# Tuning an antibody Fv against a bacterial VOC domain protein

The target is a VOC domain-containing protein from bacteria: MSTPVISGDGIFSHIFIGAADLQKSVAFYDAALGALGIKNLGPFNNGWVLFGREKPAFIIARPGNGEAPSSNGVTIGFAAATPAEVDAFHAAGLAAGGIDEGQPGARGHLPGAYAAYLRDPAGNKVCSYTFV

The starting binder is an antibody Fv with a heavy and a light chain: VH: QVQLQQSDAELVKPGASVKISCKASGYIYDGAEMHWVKQKPEQGLEWIGYITLSNGNTKYNEKFKGKATLTADKSSSTAYMQLNSLTSEDSAVYFCKMTGLGYWGQGTTLTVSS VL: DIVMTQSQKFMSTSLGNRVSVTCKASQNVKGGLAWFQQKPGQSPKTLIYSADVRNSGVPDRFTGSGSGTDFTLTINNVQSEDLAEYFCQQDYSDTHTFGGGTKLEIK

Co-folded model of the target and the binder:
């Protein structure tokens, strides 16, 4: 099994994002993150839906104040082990209601980077990166 | 996906104690809670309490404080519920259920025969 | 404590019909609500979690809706295998209290 080449610095305990339609958001992340080996860990207390590899690290829920989610200017990057996983992330996310925000491919400003970008059903921007 | 396997049915006398086990298999994330639920025939489901498998923390429904004691063995991913001072009112099916996408356990029937 | 109330203990319907099972919370539980199905002689099975997210393998004729205090499980195109008891549970807090259940009969 390939492992992600980028696992981060460990500075985040978790990432929490809002969903407008939780069923649609869960379906999108099931598909897109499933392609990266990131599991849907299911509901926890407070209506949260947890995702992770070993530990819960990515949470989606409706915003606590009842307003529409907003994340303009935020991009959340998920580590991929290979370019094939980046391709699969992008294809699976598109099929599950995502919007293309950058086709899989090299990123010239980041030597060795191979990445793809999507918008989730709530409009949150996400990507998957690997470095070759 | 988590699967939960409970210990076998028990037939016991009033005044005795019983210890029911629930073994989880599959992936179990840190902070997962094992909840216990009572169901008497033709009655609803009644929440007993939970134990957090990773650290042993518990919380109980006030109705069951003193009746039920929850413990866990982290190394075997097994939760236990001990029921004390049994009476016929304790005769029921007892389920374990974990947070996340795990199934309910299959249930353990407890019969307290006078 | 958060009390969950299912006002209908029994419901009767015919194959192909649409039924709605309701659940009311004594206080705001936002979206922290699950629906379970228990068929005769079996353990409960999770249908819906987080108010409206369908569990894996659950047919799309089952839908959850609502937030806050009023929640609904809708079963479209009722099938014979849907003969079961349905109950809600709040998991907004770590005290996972249950509704009283609604038994669905298929005529």
């Amino acid at each position: 099994m390939s492992t992600p080449v980028i696992s981060g610095d460990g500075i985040f305990s978790h990432i929490f994002i809002g969903a407008a339609d939780l069923q649609k958001s869960v379906a999108f992340y099931d598909a897109a993150l499933g392609a990266l080996g990131i599991k849907n860990l299911g509901p926890f207390n407070n209506g949260w839906v947890l995702f992770g590899r070993e530990k819960p690290a990515f949470i989606i829920a409706r915003p606590g104040n009842g307003e529409a989610p907003s994340s303009n200017g935020v991009t959340i990057g998920f580590a991929a082990a290979t370019p094939a996983e980046v391709d699969a992330f992008h294809a699976a996310g598109l099929a599950a209601g995502g919007i293309d925000e950058g086709q899989p491919g090299a990123r010239g400003h980041l030597p060795g980077a191979y990445a793809a970008y999507l918008r989730d059903p709530a409009g949150n921007k996400v990507c998957s990166y690997t470095f070759v | 996906q988590v699967q939960l396997q409970q210990s076998d049915a028990e037939l016991v006398k009033p005044g005795a104690s019983v210890k029911i086990s629930c073994k989880a298999s599959g992936y179990i994330y840190d902070g997962a809670e094992m909840h216990w639920v009572k169901q008497k025939p033709e009655q609803g489901l009644e929440w007993i309490g939970y134990i957090t498998l990773s650290n042993g923390n518990t919380k109980y429904n006030e109705k069951f404080k003193g009746k039920a004691t929850l413990t866990a063995d982290k190394s075997s991913s097994t939760a236990y519920m001990q029921l004390n001072s049994l009476t016929s009112e304790d005769s029921a099916v007892y389920f374990c259920k974990m947070t996340g996408l795990g199934y309910w356990g299959q249930g353990t029937t407890l019969t307290v025969s006078s | 404590d958060i009390v969950m109330t299912q006002s209908q203990k029994f419901m009767s319907t015919s194959l192909g019909n649409r039924v709605s099972v309701t659940c009311k919370a004594s206080q705001n539980v936002k979206g922290g609500l699950a629906w379970f199905q228990q068929k005769p002689g079996q353990s409960p099975k999770t249908l819906i979690y987080s108010a409206d997210v369908r569990n894996s393998g659950v047919p799309d004729r089952f839908t959850g809706s609502g937030s806050g205090t009023d929640f609904t499980l809708t079963i479209n195109n009722v099938q014979s295998e849907d003969l079961a008891e349905y109950f809600c549970q709040q998991d907004y807090s770590d005290t996972h209290t249950f509704g009283g259940g609604t038994k669905l009969e298929i005529k």

The site centers on target residues K39 to L50, two strands joined by a loop at N46 and G47. Beside them lie a helix carrying L22, Q23 and V26, and loop residues E54, K55, P56 and R62. At the start, the heavy chain rests mainly on L41, F44 and their neighbors, while the light chain stretches from the helix to N46.

Numbering is sequential along each chain, and binder residues are marked heavy or light. All structures and binding effects here come from computation, not measurement.

## CDR-L2 and the target helix

Let's talk about heavy I28->S / light D52->Y / light S93->N. Heavy I28, in CDR-H1, has no steady contact, light D52, in CDR-L2, forms a salt bridge with target R62, and light S93, in CDR-L3, grazes target N45. Together the changes are predicted to help binding, and this mutant becomes the best design so far.

Light Y52 hydrogen bonds to target R62 and packs against both it and L22, while heavy S28 and light N93 only brush the target. Light K30 gains contact with target N46, though heavy Y27 and Y29 lose some of their hold. Tyrosine's added packing is a plausible cause, but this mutant cannot separate the three changes.

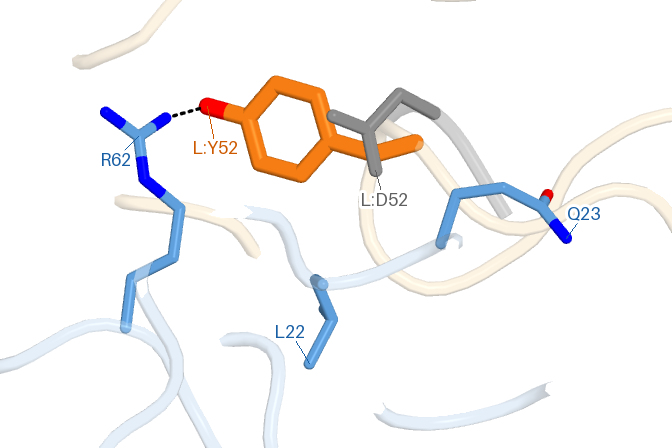
Light D52->Y near target L22, Q23 and R62, with the old side chain gray, the new one orange and target residues blue. The close-ups each come from a single predicted structure, whose polar contacts are dashed; the text counts only contacts that most of the models share.

Next door, light V53 lies against L22 and V26 of the target helix. If the binder takes on light V53->N, its engagement with the target will likely be severely impaired. No reliable pose emerges. Asparagine is close to valine in size, but its amide probably finds no hydrogen-bond partner on this greasy patch.

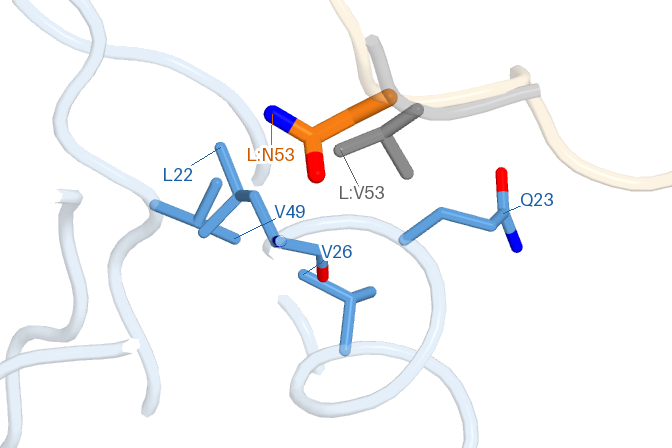
Light V53->N laid onto the earlier design's pose, with target L22, Q23, V26 and V49.

## CDR-H1 and CDR-L1

The binder is changed by heavy D30->T, at a CDR-H1 residue that rests on target K55. What follows for predicted binding is no net effect, so D30 stays. The threonine makes no steady contact. Light D91, Y92 and H96 gain hydrogen bonds around target N45 and N46, while light K30 leaves N46. Either the K55 contact is worth little or these shifts offset its loss.

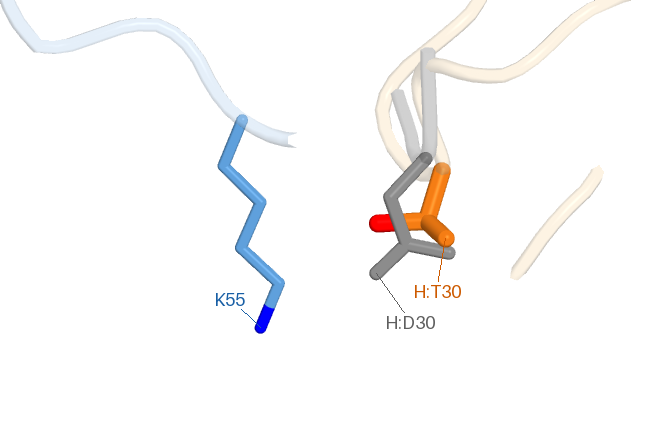
Heavy D30->T beside target K55.

Light G31, in CDR-L1, only skims target N46 and G47. What light G31->E does, basically, is reduce predicted binding. The glutamate skims the same two residues, and heavy D30 loses target K55. The contacts explain little, though an unpaired charge may be unwelcome so near the loop.

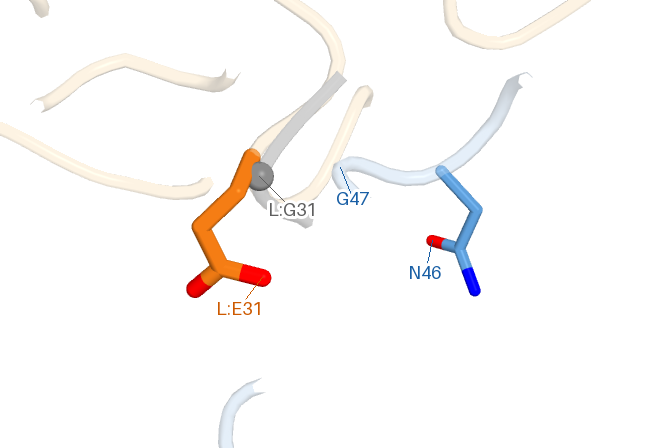
Light G31->E beside target N46 and G47.

## Around light 49 to 54

Light Y49 is a framework residue that hydrogen bonds to target N40 and packs against P43 and V49. The predicted effect of light Y49->R, judged against the best design so far, is a large reduction in binding. The complex cannot be placed with confidence. Arginine can donate hydrogen bonds, but a flexible, charged side chain is probably a poor substitute for a ring lying on proline and valine.

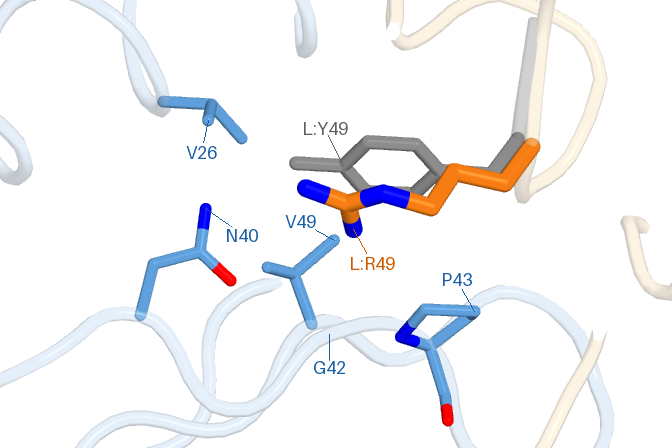
Light Y49->R laid onto the earlier design's pose, with target V26, N40, G42, P43 and V49.

Light G31->T / Y52->Q / R54->L alters the glycine near target N46, the tyrosine on L22 and R62, and an arginine that packs on Q23 and bonds to it through the backbone. Predicted affinity after these changes stands below that of the best design so far.

Light Q52 keeps target L22 but loses R62. Light L54 keeps the backbone bond, which needs no particular side chain, but drops the packing. Light T31 makes only glancing contacts, and light S50 gains a bond to the backbone of target G47. Losing R62 may matter, but no single change can be blamed.

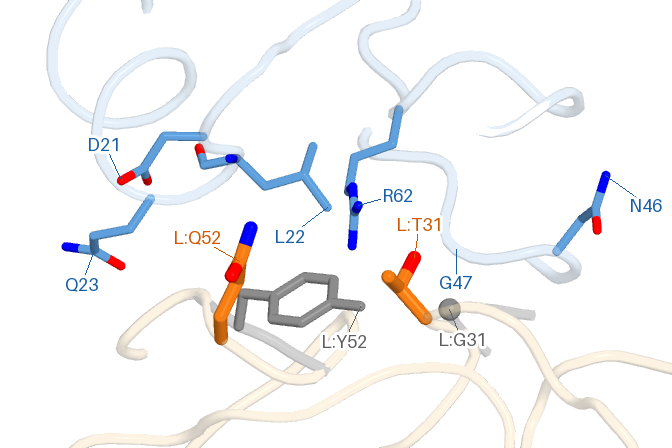
Light Y52->Q and G31->T, with target D21, L22, Q23, N46, G47 and R62.

## CDR-L3 and target N45

Let's talk about light H96->R. This CDR-L3 histidine hydrogen bonds to target N45 in the starting design, but has no steady contact in the best design so far. The change is predicted to help binding, and it is carried forward.

Light R96 hydrogen bonds to target N45, probably because its longer side chain, with several donors, reaches the amide more easily. Heavy Y29 also gains packing on target F44 and L50, and heavy E33 on F44, while heavy D30 and light K30 lose their contacts. Part of the benefit may therefore come from better seating of the heavy chain.

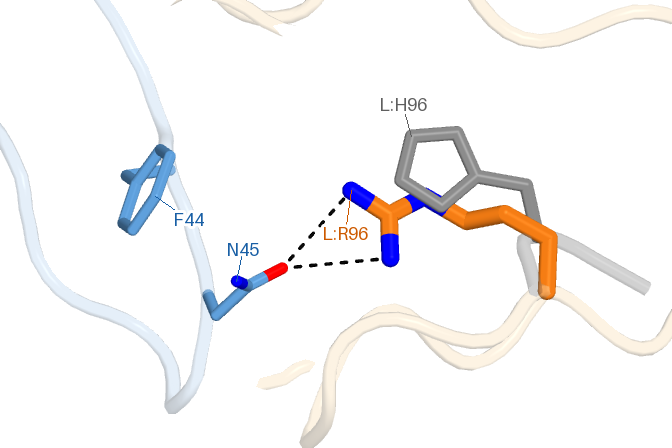
Light H96->R with target F44 and N45.

## The light chain's nonpolar contacts

Light Y49 still bonds to target N40 and covers P43 and V49. If the binder takes on light Y49->H, its engagement is expected to be badly impaired. The modelling yields no trustworthy pose. Histidine keeps a ring, but a smaller and more polar one. Taken with the arginine result, this suggests that the position needs tyrosine's broad face, perhaps along with its hydroxyl.

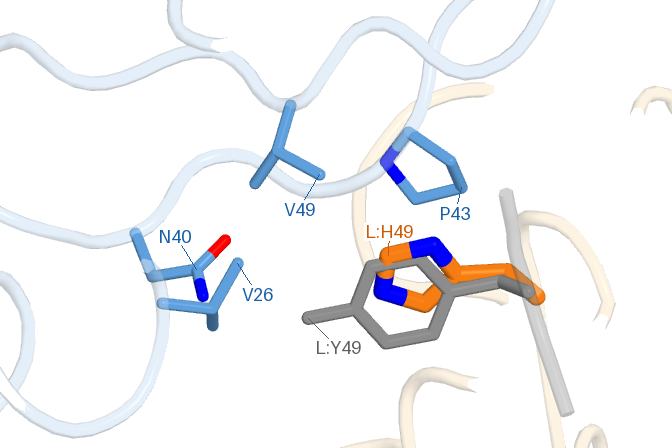
Light Y49->H with target V26, N40, P43 and V49.

The binder is changed by light V53->W, replacing the valine on target L22 and V26. What follows for predicted binding is heavy impairment. Again there is no dependable pose. Tryptophan is hydrophobic but probably too bulky to fit against the helix. Since asparagine also fares badly, both size and nonpolar character seem to count.

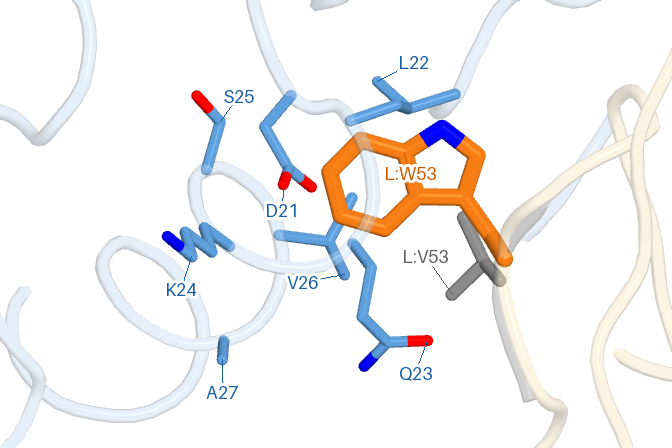
Light V53->W laid onto the earlier design's pose, with target residues D21 through A27.

## CDR-H1 and CDR-L3 across the strands

Heavy Y29 spreads over target L41, F44, L50 and P56. Light D91 and Y92 both form backbone-to-backbone bonds with target N46, and Y92 also packs on it. What heavy Y29->K / light D91->E / light Y92->L does, basically, is cut predicted binding sharply.

Heavy K29 retains only target L41, and both backbone bonds to N46 disappear, though light L92 still packs there. Heavy E33 and T99 leave target F44, and heavy G100 loses its backbone bond with P43. Some new light-chain contacts appear but evidently do not compensate. Lysine looks ill suited to this hydrophobic patch, although the three changes cannot be weighed separately.

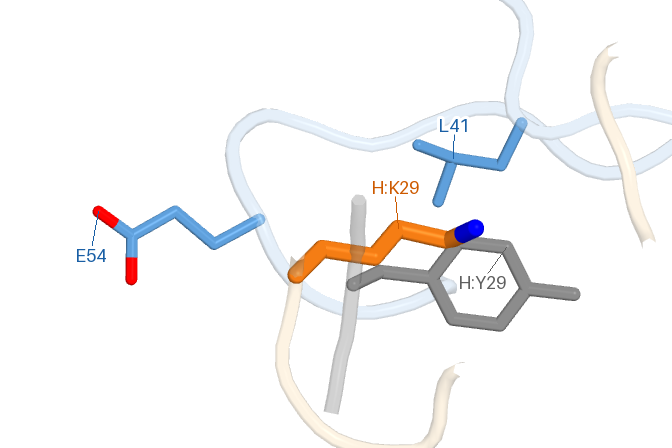
Heavy Y29->K with target L41 and E54, the old binder laid onto the new pose.

## CDR-L2 near target R62 and G47

Light Y52->D returns the tyrosine on target L22 and R62 to the starting residue. Its computed effect on binding, judged against the best design so far, is a reduction.

The salt bridge with target R62 returns, and light S50 gains hydrogen bonds to G47 and R62. However, position 52 no longer packs on L22, and heavy Y29 slips off target F44. This mutant isolates the tyrosine's contribution and suggests that packing plus a hydrogen bond outweighs the salt bridge, which may pay a price for shedding water.

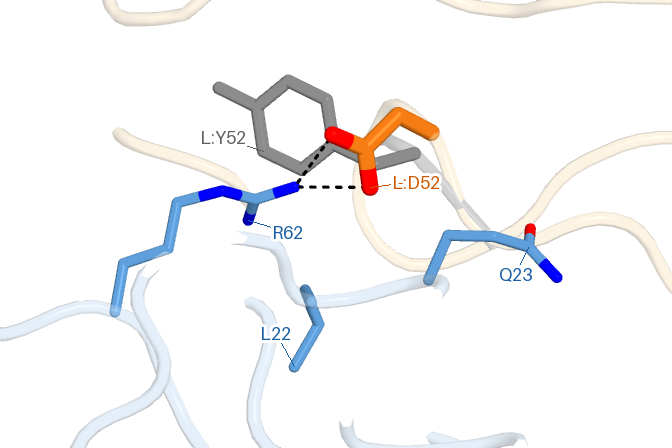
Light Y52->D with target L22, Q23 and R62.

Light S50 sits against target G47. Predicted affinity after light S50->Y stands far below that of the best design so far. No convincing pose is found. A serine touching a glycine is already close to the target's backbone, so there is probably no room for a ring.

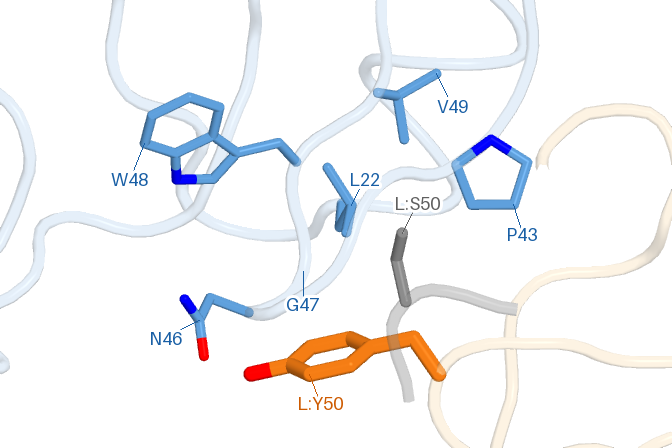
Light S50->Y with target L22, P43, N46, G47, W48 and V49.

## Around target F44 and N46

Let's talk about heavy Y29->M / heavy E33->W / light D91->G. Heavy Y29 covers the hydrophobic patch that includes target F44, heavy E33 also leans on F44, and light D91 bonds to the N46 backbone. The combination is predicted to hurt binding greatly. Without a credible pose, the cause is uncertain: methionine may cover less surface, tryptophan may crowd F44, or glycine may loosen CDR-L3.

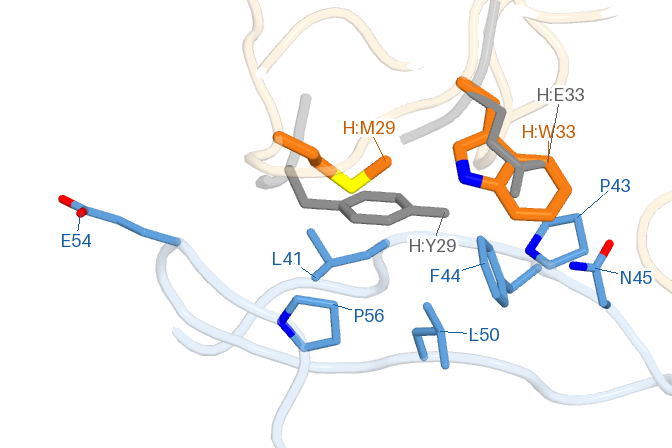
Heavy Y29->M and E33->W laid onto the earlier design's pose, with target L41, P43, F44, N45, L50, E54 and P56.

Light D91->E on its own lengthens the residue whose backbone pairs with target N46. If the binder takes on this change, its engagement will likely be impaired.

Light E91 keeps the backbone bond and adds packing on target P43, and light D94 gains a bond to N45. Yet heavy Y29 loses target F44 and L50, and heavy E33 loses F44. The extra methylene may nudge the heavy chain off its patch. The decline is milder than when heavy Y29->K and light Y92->L accompany it, suggesting that one or both of those add harm.

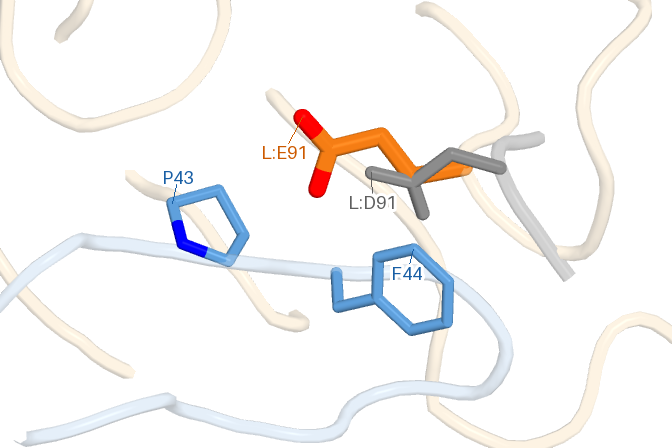
Light D91->E with target P43 and F44.

## What this target wants

The best design overall carries heavy I28->S / light D52->Y / light S93->N / light H96->R: VH: QVQLQQSDAELVKPGASVKISCKASGYSYDGAEMHWVKQKPEQGLEWIGYITLSNGNTKYNEKFKGKATLTADKSSSTAYMQLNSLTSEDSAVYFCKMTGLGYWGQGTTLTVSS VL: DIVMTQSQKFMSTSLGNRVSVTCKASQNVKGGLAWFQQKPGQSPKTLIYSAYVRNSGVPDRFTGSGSGTDFTLTINNVQSEDLAEYFCQQDYNDTRTFGGGTKLEIK

Its predicted binding is far better than that of the starting Fv, and its modelled interface is moderately confident.

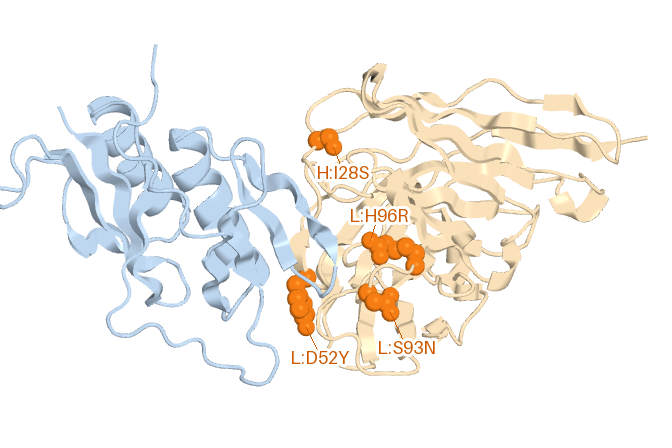
The whole final complex, with the target pale blue, the binder pale orange and side chains that differ from the start as orange spheres.

On the light chain, the predictions favor tyrosine at 49 over target P43 and V49, a small residue at 50 beside G47, and a compact hydrophobe at 53 against L22 and V26. They also favor tyrosine at light 52, spanning target L22 and R62, and a long hydrogen-bond donor, arginine, at light 96 to reach N45.

On the heavy chain, they favor keeping Y29, E33 and T99 seated around target F44, although these positions are never changed singly. Backbone bonds complete the modelled interface: heavy G100 and L101 to target P43 and L41, light D91 and Y92 to N46, and light R54 to Q23. Heavy 30 tolerates threonine, and the separate value of heavy S28 and light N93 is unknown.

The predictions argue against bulk at light 50 or 53, a polar residue at 53, arginine or histidine at 49, and glutamate at 31 or 91. They also caution against judging a change by its local contacts alone, since a gain on one chain can come with a loss on the other.